# Designing an antibody against HPr

The target is HPr, a phosphocarrier protein from Bacillota. The binder is an antibody Fv, with each chain numbered sequentially. Nothing here is measured: every structure and outcome is a prediction.

Target: MQQFFYTVKDENGLHARPAGLLTQCAKACSSDIRIVKGEKSADAKRLFSVMALGVAVRDEIAFQIEGPDEEADCAKLKSFCEENF

Starting design: VH: EVQLLESGGGLVQPGGSLRLSCAASGFTSNDGVMMWVRQAPGKGLEWVSSIYGSGSRIFYADTVKGRFTISRDNSKNTLYLQMNSLRAEDTAVYYCARLDDEDEELHDYWGQGTLVTVSS VL: QSALTQPASVSGSPGQSITISCTGTSSNLGGGLKVSWYQQHPGKAPKLMIYDDSKRPSGVSNRFSGSKSGNTASLTISGLQAEDEADYYCSSLNISSEFVFGTGTKVTVL

Predicted starting complex, target first:
Amino acid sequence: MQQFFYTVKDENGLHARPAGLLTQCAKACSSDIRIVKGEKSADAKRLFSVMALGVAVRDEIAFQIEGPDEEADCAKLKSFCEENF
Amino acid sequence: EVQLLESGGGLVQPGGSLRLSCAASGFTSNDGVMMWVRQAPGKGLEWVSSIYGSGSRIFYADTVKGRFTISRDNSKNTLYLQMNSLRAEDTAVYYCARLDDEDEELHDYWGQGTLVTVSS
Amino acid sequence: QSALTQPASVSGSPGQSITISCTGTSSNLGGGLKVSWYQQHPGKAPKLMIYDDSKRPSGVSNRFSGSKSGNTASLTISGLQAEDEADYYCSSLNISSEFVFGTGTKVTVL
């Protein structure tokens, strides 16, 4: 399992545009990907579950990536986060 | 097996209030989005409000902001729309809807609609 | 809130293909925003026909197809049948996380 933390910079948090792009990125990955905020988590491939986390600006979230390609998928998701929110 | 059933519609005067209910059954999680969508007679669909998960995120159309409140009672698996300061332009059939994105597919569920008439 | 713009009506004969357009902006339809299409028969609730621009839910005929280019989405119905006569709405989740519906298109089968 690979894990990284990210602090959200987007003033609107993980709203529909970055959430939609994130879900698209996650669906292109072969790994199982979870986003964790506190005691809540969501499958990164499911847009409405991601939206339900209520991620706001300056929230710290964790990505948990598990699968045969987890290292490559982790690097891809890190770059995605830095570029998009 | 999955069902949404609206109730609480009726005739009300301008400035009045109504509370719509949507009883949900057959769902196994709160991961989706629930919403109210209205349709004035002979008109198109208009989104009113959405609530995500068990209530973590809520959105309103500008036309209802400050007058309507969406909420849910998770113990009763029921969605509500409290409508205050009603206007003639709020006259519509109000649908309760749910969108679930499980198994890499989007599933939609709709109630039958409940009519709200705002008239003097 | 801005509606997505659709033609008021489109008609075709049985067996023909028709296309319904849905026009928006970069803030409510374009870019990474995703479009859905709903069918509504008279007196009935809407039914999802297309999501994620071009995907069909299970149980929806492959005669229905969707596409998007720039700020315009399209629903195509091939092999038009009498039961396709209905109102059709495009929808999106805009950049403010608000759902937006199109103005609606009545499809008539002649």

The site spans two helical stretches of the target, one carrying A16, R17, Q24 and K27, the other L47, F48, M51 and A52, plus neighbouring loop residues such as H15 and R46. Each mutant is built on the best design so far, the incumbent, and compared with it.

## The rim around target F48

Q: The first mutant changes heavy-chain D to S at position 31 and D to M at position 101. Both aspartates form salt bridges with target R46, and D101 also hydrogen-bonds to the backbone of L47 and F48. Is mutant or incumbent predicted to bind more tightly?

A: The incumbent. S31 hydrogen-bonds to R46, and M101 keeps only a backbone bond to it. Losing the salt bridges and the carboxylate's hydrogen bonds probably explains the drop.

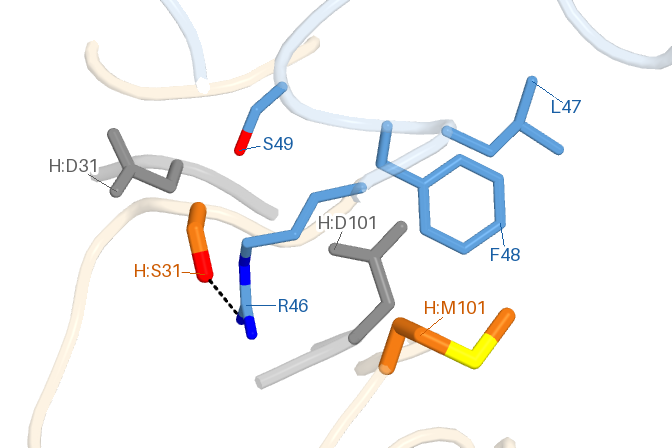
Heavy-chain D31S and D101M beside target R46 to S49, with old side chains gray, new ones orange and target residues blue. Dashes in these pictures mark polar contacts in a single prediction; the text counts only contacts that most of the models share.

Q: What is the predicted verdict on heavy-chain S to T at position 56 and E to S at position 102? S56 hydrogen-bonds to the backbone of target A52, while E102 grazes R46.

A: Favorable, and both changes carry forward. T56 keeps its bond and S102 brushes target S49. Heavy-chain D101 gains a bond to the S49 backbone, and D103 one to R46, so the loop may be better seated.

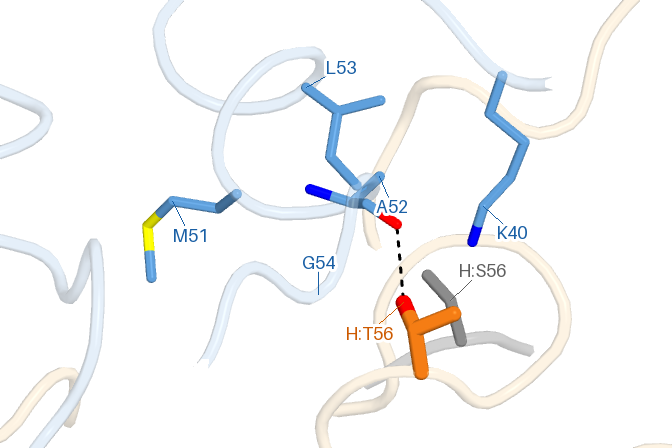
Heavy-chain S56T near target K40 and M51 to G54.

Q: Heavy-chain D31 now only skims target F48, S49 and A52, and light-chain I95 rests against R17. Do heavy-chain D to Y at position 31 and light-chain I to L at position 95 help or hurt predicted binding?

A: Neither, so the incumbent stays. Y31 hardly reaches S49, and L95 lies against R17 much as its isomer does.

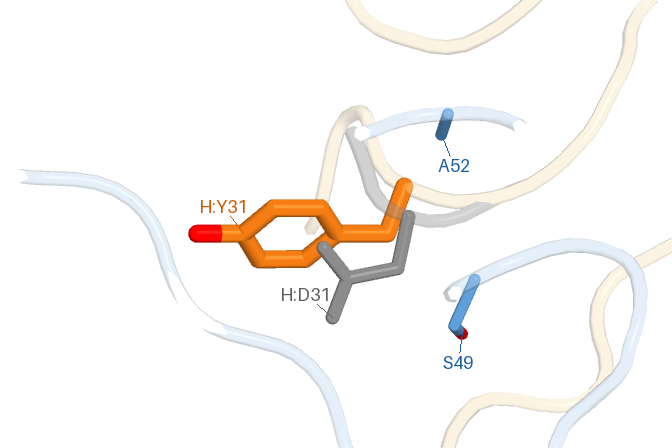
Heavy-chain D31Y near target S49 and A52.

## The light chain along the R17 helix

Q: Take light-chain G to S at position 31 and K to D at position 34. G31 has no lasting contact, and K34 grazes target Q24. Which design should bind more tightly in the model?

A: The mutant, which becomes the incumbent. D34 hydrogen-bonds to Q24, S31 brushes R17 and L21, and light-chain S26 and L33 regain contact with R17. An acid plausibly suits the neighbourhood of target K27 better than lysine, though either change could be responsible.

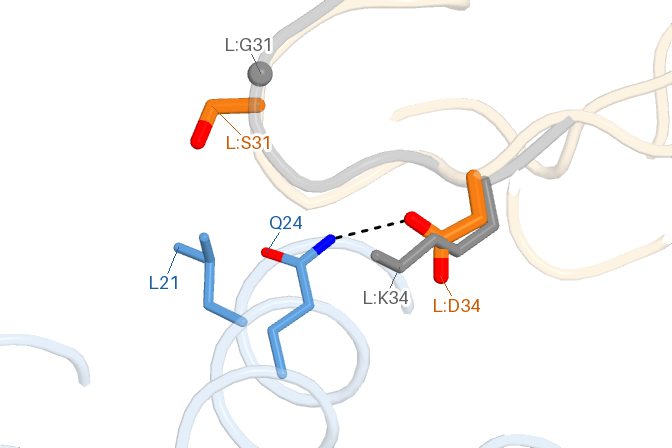
Light-chain G31S and K34D beside target L21 and Q24.

Q: Light-chain G32 skims the target helix from A16 to Q24, and S97 hydrogen-bonds to the A16 backbone. What is the computed verdict on G to R at position 32 and S to R at position 97?

A: Strongly unfavorable: far weaker predicted binding. R32 lies against Q24 and R97 against A16, but the A16 bond goes, as do light-chain S26 and L33 contacts with R17. Two bulky cations probably crowd an already positive surface.

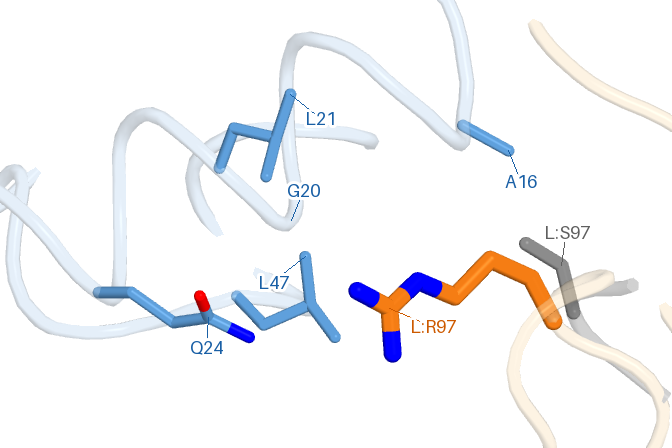
Light-chain S97R near target A16, G20, L21, Q24 and L47, with the old binder overlaid on the new pose.

## The third loops and their neighbours

Q: Do heavy-chain S to R at position 102 and E to Q at position 104 help or hurt in the prediction? S102 brushes target S49, and E104 leans on R46.

A: They hurt. R102 finds no stable partner, Q104 only grazes R46, and heavy-chain D101 and D103 lose bonds to L47 and R46 respectively. A less negative loop may suit R46 poorly.

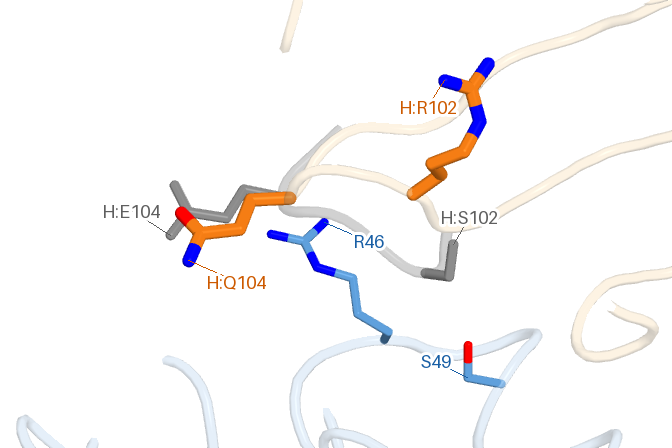
Heavy-chain S102R and E104Q near target R46 and S49.

Q: Light-chain S31 brushes target R17 and L21, while F99 packs against F48. After S to Y at position 31 and F to E at position 99, which design has the higher predicted affinity?

A: The incumbent. Y31 gains a backbone bond to R17 and packing against L21, but E99 loses touch with the target. Replacing an aromatic partner of F48 with a charge likely outweighs those gains.

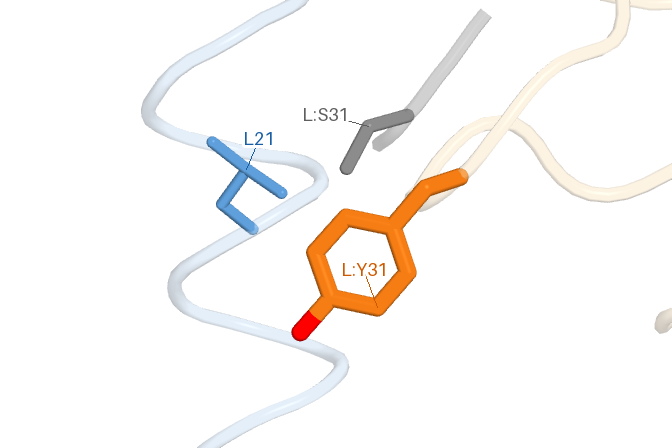
Light-chain S31Y beside target L21.

## The second heavy-chain loop and target M51

Q: Heavy-chain T56 hydrogen-bonds to the backbone of target A52, and R57 to that of L14, M51 and V55. What is the modelled verdict on T to Y at position 56 and R to M at position 57?

A: Unfavorable: weaker binding is expected. Y56 rests on target G54 and M57 on H15, but those hydrogen bonds vanish. Packing seems a poor substitute for donors that reach backbone carbonyls.

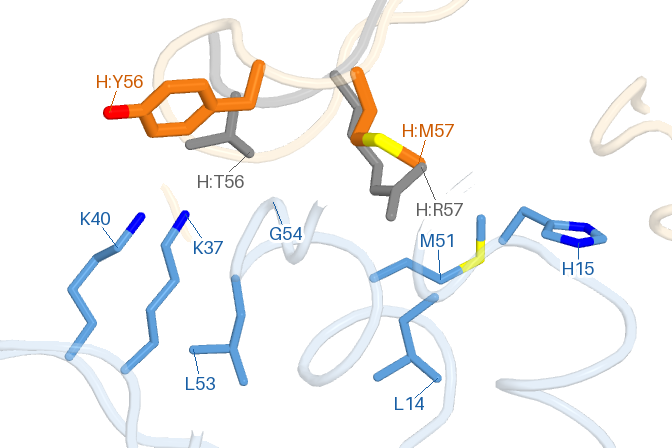
Heavy-chain T56Y and R57M among target L14, H15, K37, K40, M51, L53 and G54.

Q: Heavy-chain F59 makes no sustained target contact. Does F to Y at position 59 help or hurt predicted binding?

A: It helps, and Y59 joins the incumbent. As the only change, the added hydroxyl earns the credit, but a faint touch on target M51 does not explain why.

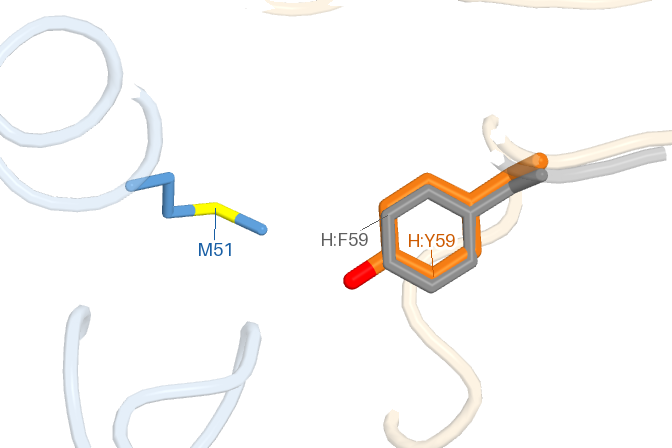
Heavy-chain F59Y near target M51.

Q: Consider heavy-chain R to N at position 57 and E to G at position 104. R57 bonds to the target backbone at L14, M51 and V55, while E104 now just grazes R46. Which design is expected to bind better?

A: The incumbent. N57 retains only the M51 bond, G104 still skims R46, and heavy-chain D103 loses its bond to R46. Asparagine is probably too short to bridge what arginine does, though glycine may also loosen its own loop.

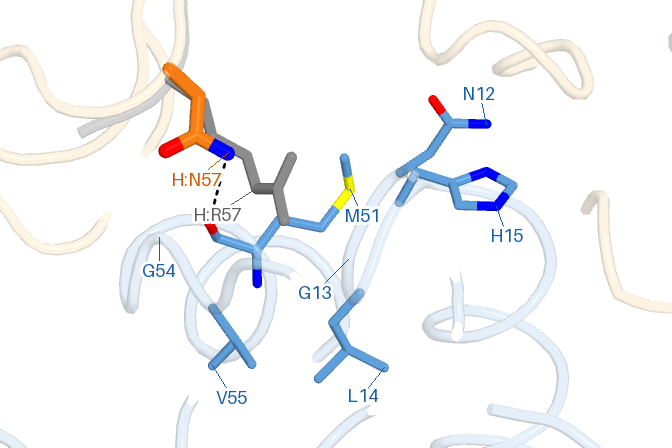
Heavy-chain R57N near target N12 to H15, M51, G54 and V55.

## Around target R17, K27 and R46

Q: Light-chain L33 rests against target R17, and S96 has no regular partner. What is the predicted verdict on L to Y at position 33 and S to N at position 96?

A: Indifferent, and the incumbent stays. Y33 takes over the R17 packing, and N96 remains unengaged. Light-chain S31 gains a backbone bond to R17 while I95 loses one to H15, perhaps an even trade.

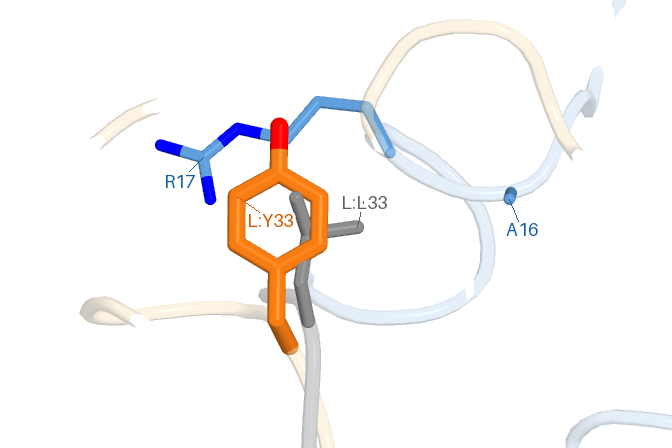
Light-chain L33Y beside target A16 and R17.

Q: Light-chain D52 forms a salt bridge with target K27. Does D to P at position 52 help or hurt in the model?

A: Neither, so D52 is retained. P52 scarcely reaches K27, while light-chain Y51 picks up packing against F48. The bridge may be worth little, or that packing may compensate.

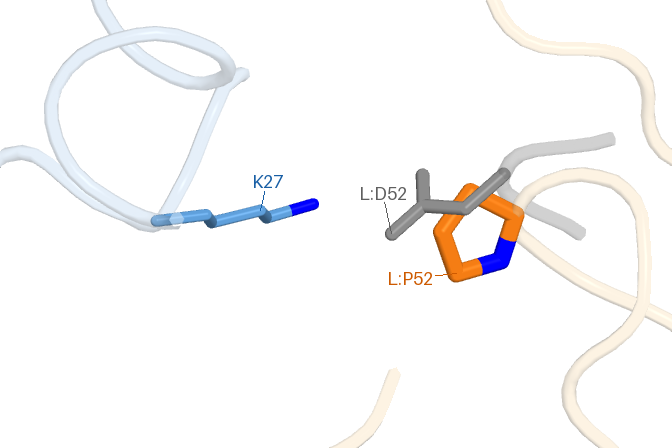
Light-chain D52P near target K27.

Q: Heavy-chain Y59 brushes target M51, and light-chain L33 lies against R17. With Y to F at position 59 and L to Y at position 33, which design is predicted to hold tighter?

A: The incumbent. F59 packs against M51 and Y33 against R17, so the contacts offer no explanation. The earlier mutants at these positions point toward the missing hydroxyl at 59.

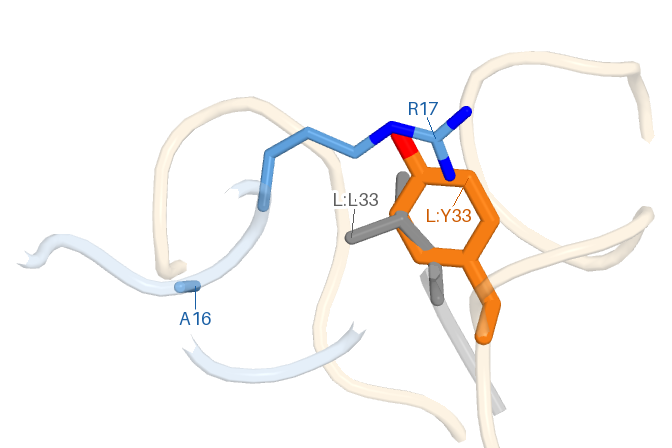
Light-chain L33Y next to target A16 and R17.

Q: Heavy-chain D101 hydrogen-bonds along target L47 to S49, and light-chain S97 to the A16 backbone. What is the computed verdict on D to E at position 101 and S to R at position 97?

A: Unfavorable, with much weaker predicted binding. E101 keeps the L47 and F48 bonds but loses S49. R97 trades A16 for target N12, H15 and M51, and heavy-chain T56 and R57 lose backbone bonds. R97 appears in both large drops, making its bulk a suspect, though it is never tested alone.

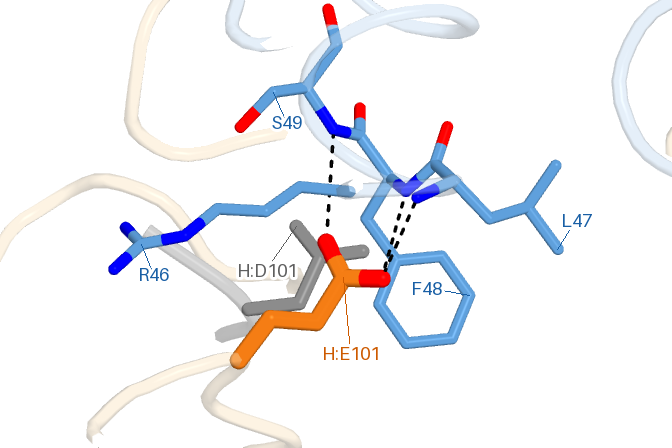
Heavy-chain D101E beside target R46 to S49.

Q: Do heavy-chain E to D at position 104 and light-chain L to I at position 33 help or hurt predicted affinity? E104 grazes target R46, and L33 packs against R17.

A: They help, and both are kept. D104 still only skims R46, and I33 loses steady contact. Heavy-chain R57, however, adds a bond to the target N12 backbone and packing on H15, while light-chain D34 swaps Q24 for a salt bridge with K27. The benefit is probably indirect.

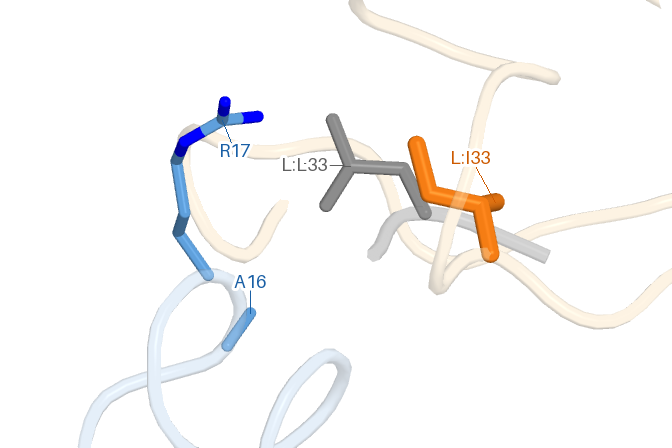
Light-chain L33I near target A16 and R17.

## The whole interface

This last mutant is the overall best, predicted to bind far better than the start, with a confidently modelled interface. It carries heavy-chain T56, Y59, S102 and D104, and light-chain S31, I33 and D34.

Final design: VH: EVQLLESGGGLVQPGGSLRLSCAASGFTSNDGVMMWVRQAPGKGLEWVSSIYGSGTRIYYADTVKGRFTISRDNSKNTLYLQMNSLRAEDTAVYYCARLDDSDDELHDYWGQGTLVTVSS VL: QSALTQPASVSGSPGQSITISCTGTSSNLGSGIDVSWYQQHPGKAPKLMIYDDSKRPSGVSNRFSGSKSGNTASLTISGLQAEDEADYYCSSLNISSEFVFGTGTKVTVL

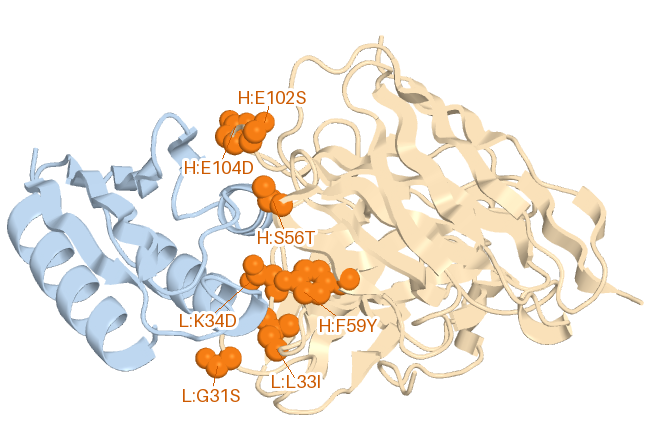
The final complex, target pale blue and binder pale orange, with side chains that differ from the start as orange spheres.

The predictions favor surrounding target F48 with hydrophobic side chains: heavy-chain V33, Y52, L99 and L106, and light-chain F99. Around that core they favor partners for the target backbone: a small hydroxyl at heavy-chain 56 and light-chain 97, a long arginine at heavy-chain 57, and a short aspartate at heavy-chain 101. Tyrosine is preferred to phenylalanine at heavy-chain 59, and acids appear to suit heavy-chain 104 near target R46 and light-chain 34 near K27.

Most of these preferences rest on paired changes. With that caution, the predictions argue against new arginines at light-chain 32 and 97 or heavy-chain 102, a charge at light-chain 99, and trading backbone hydrogen bonds for bulk.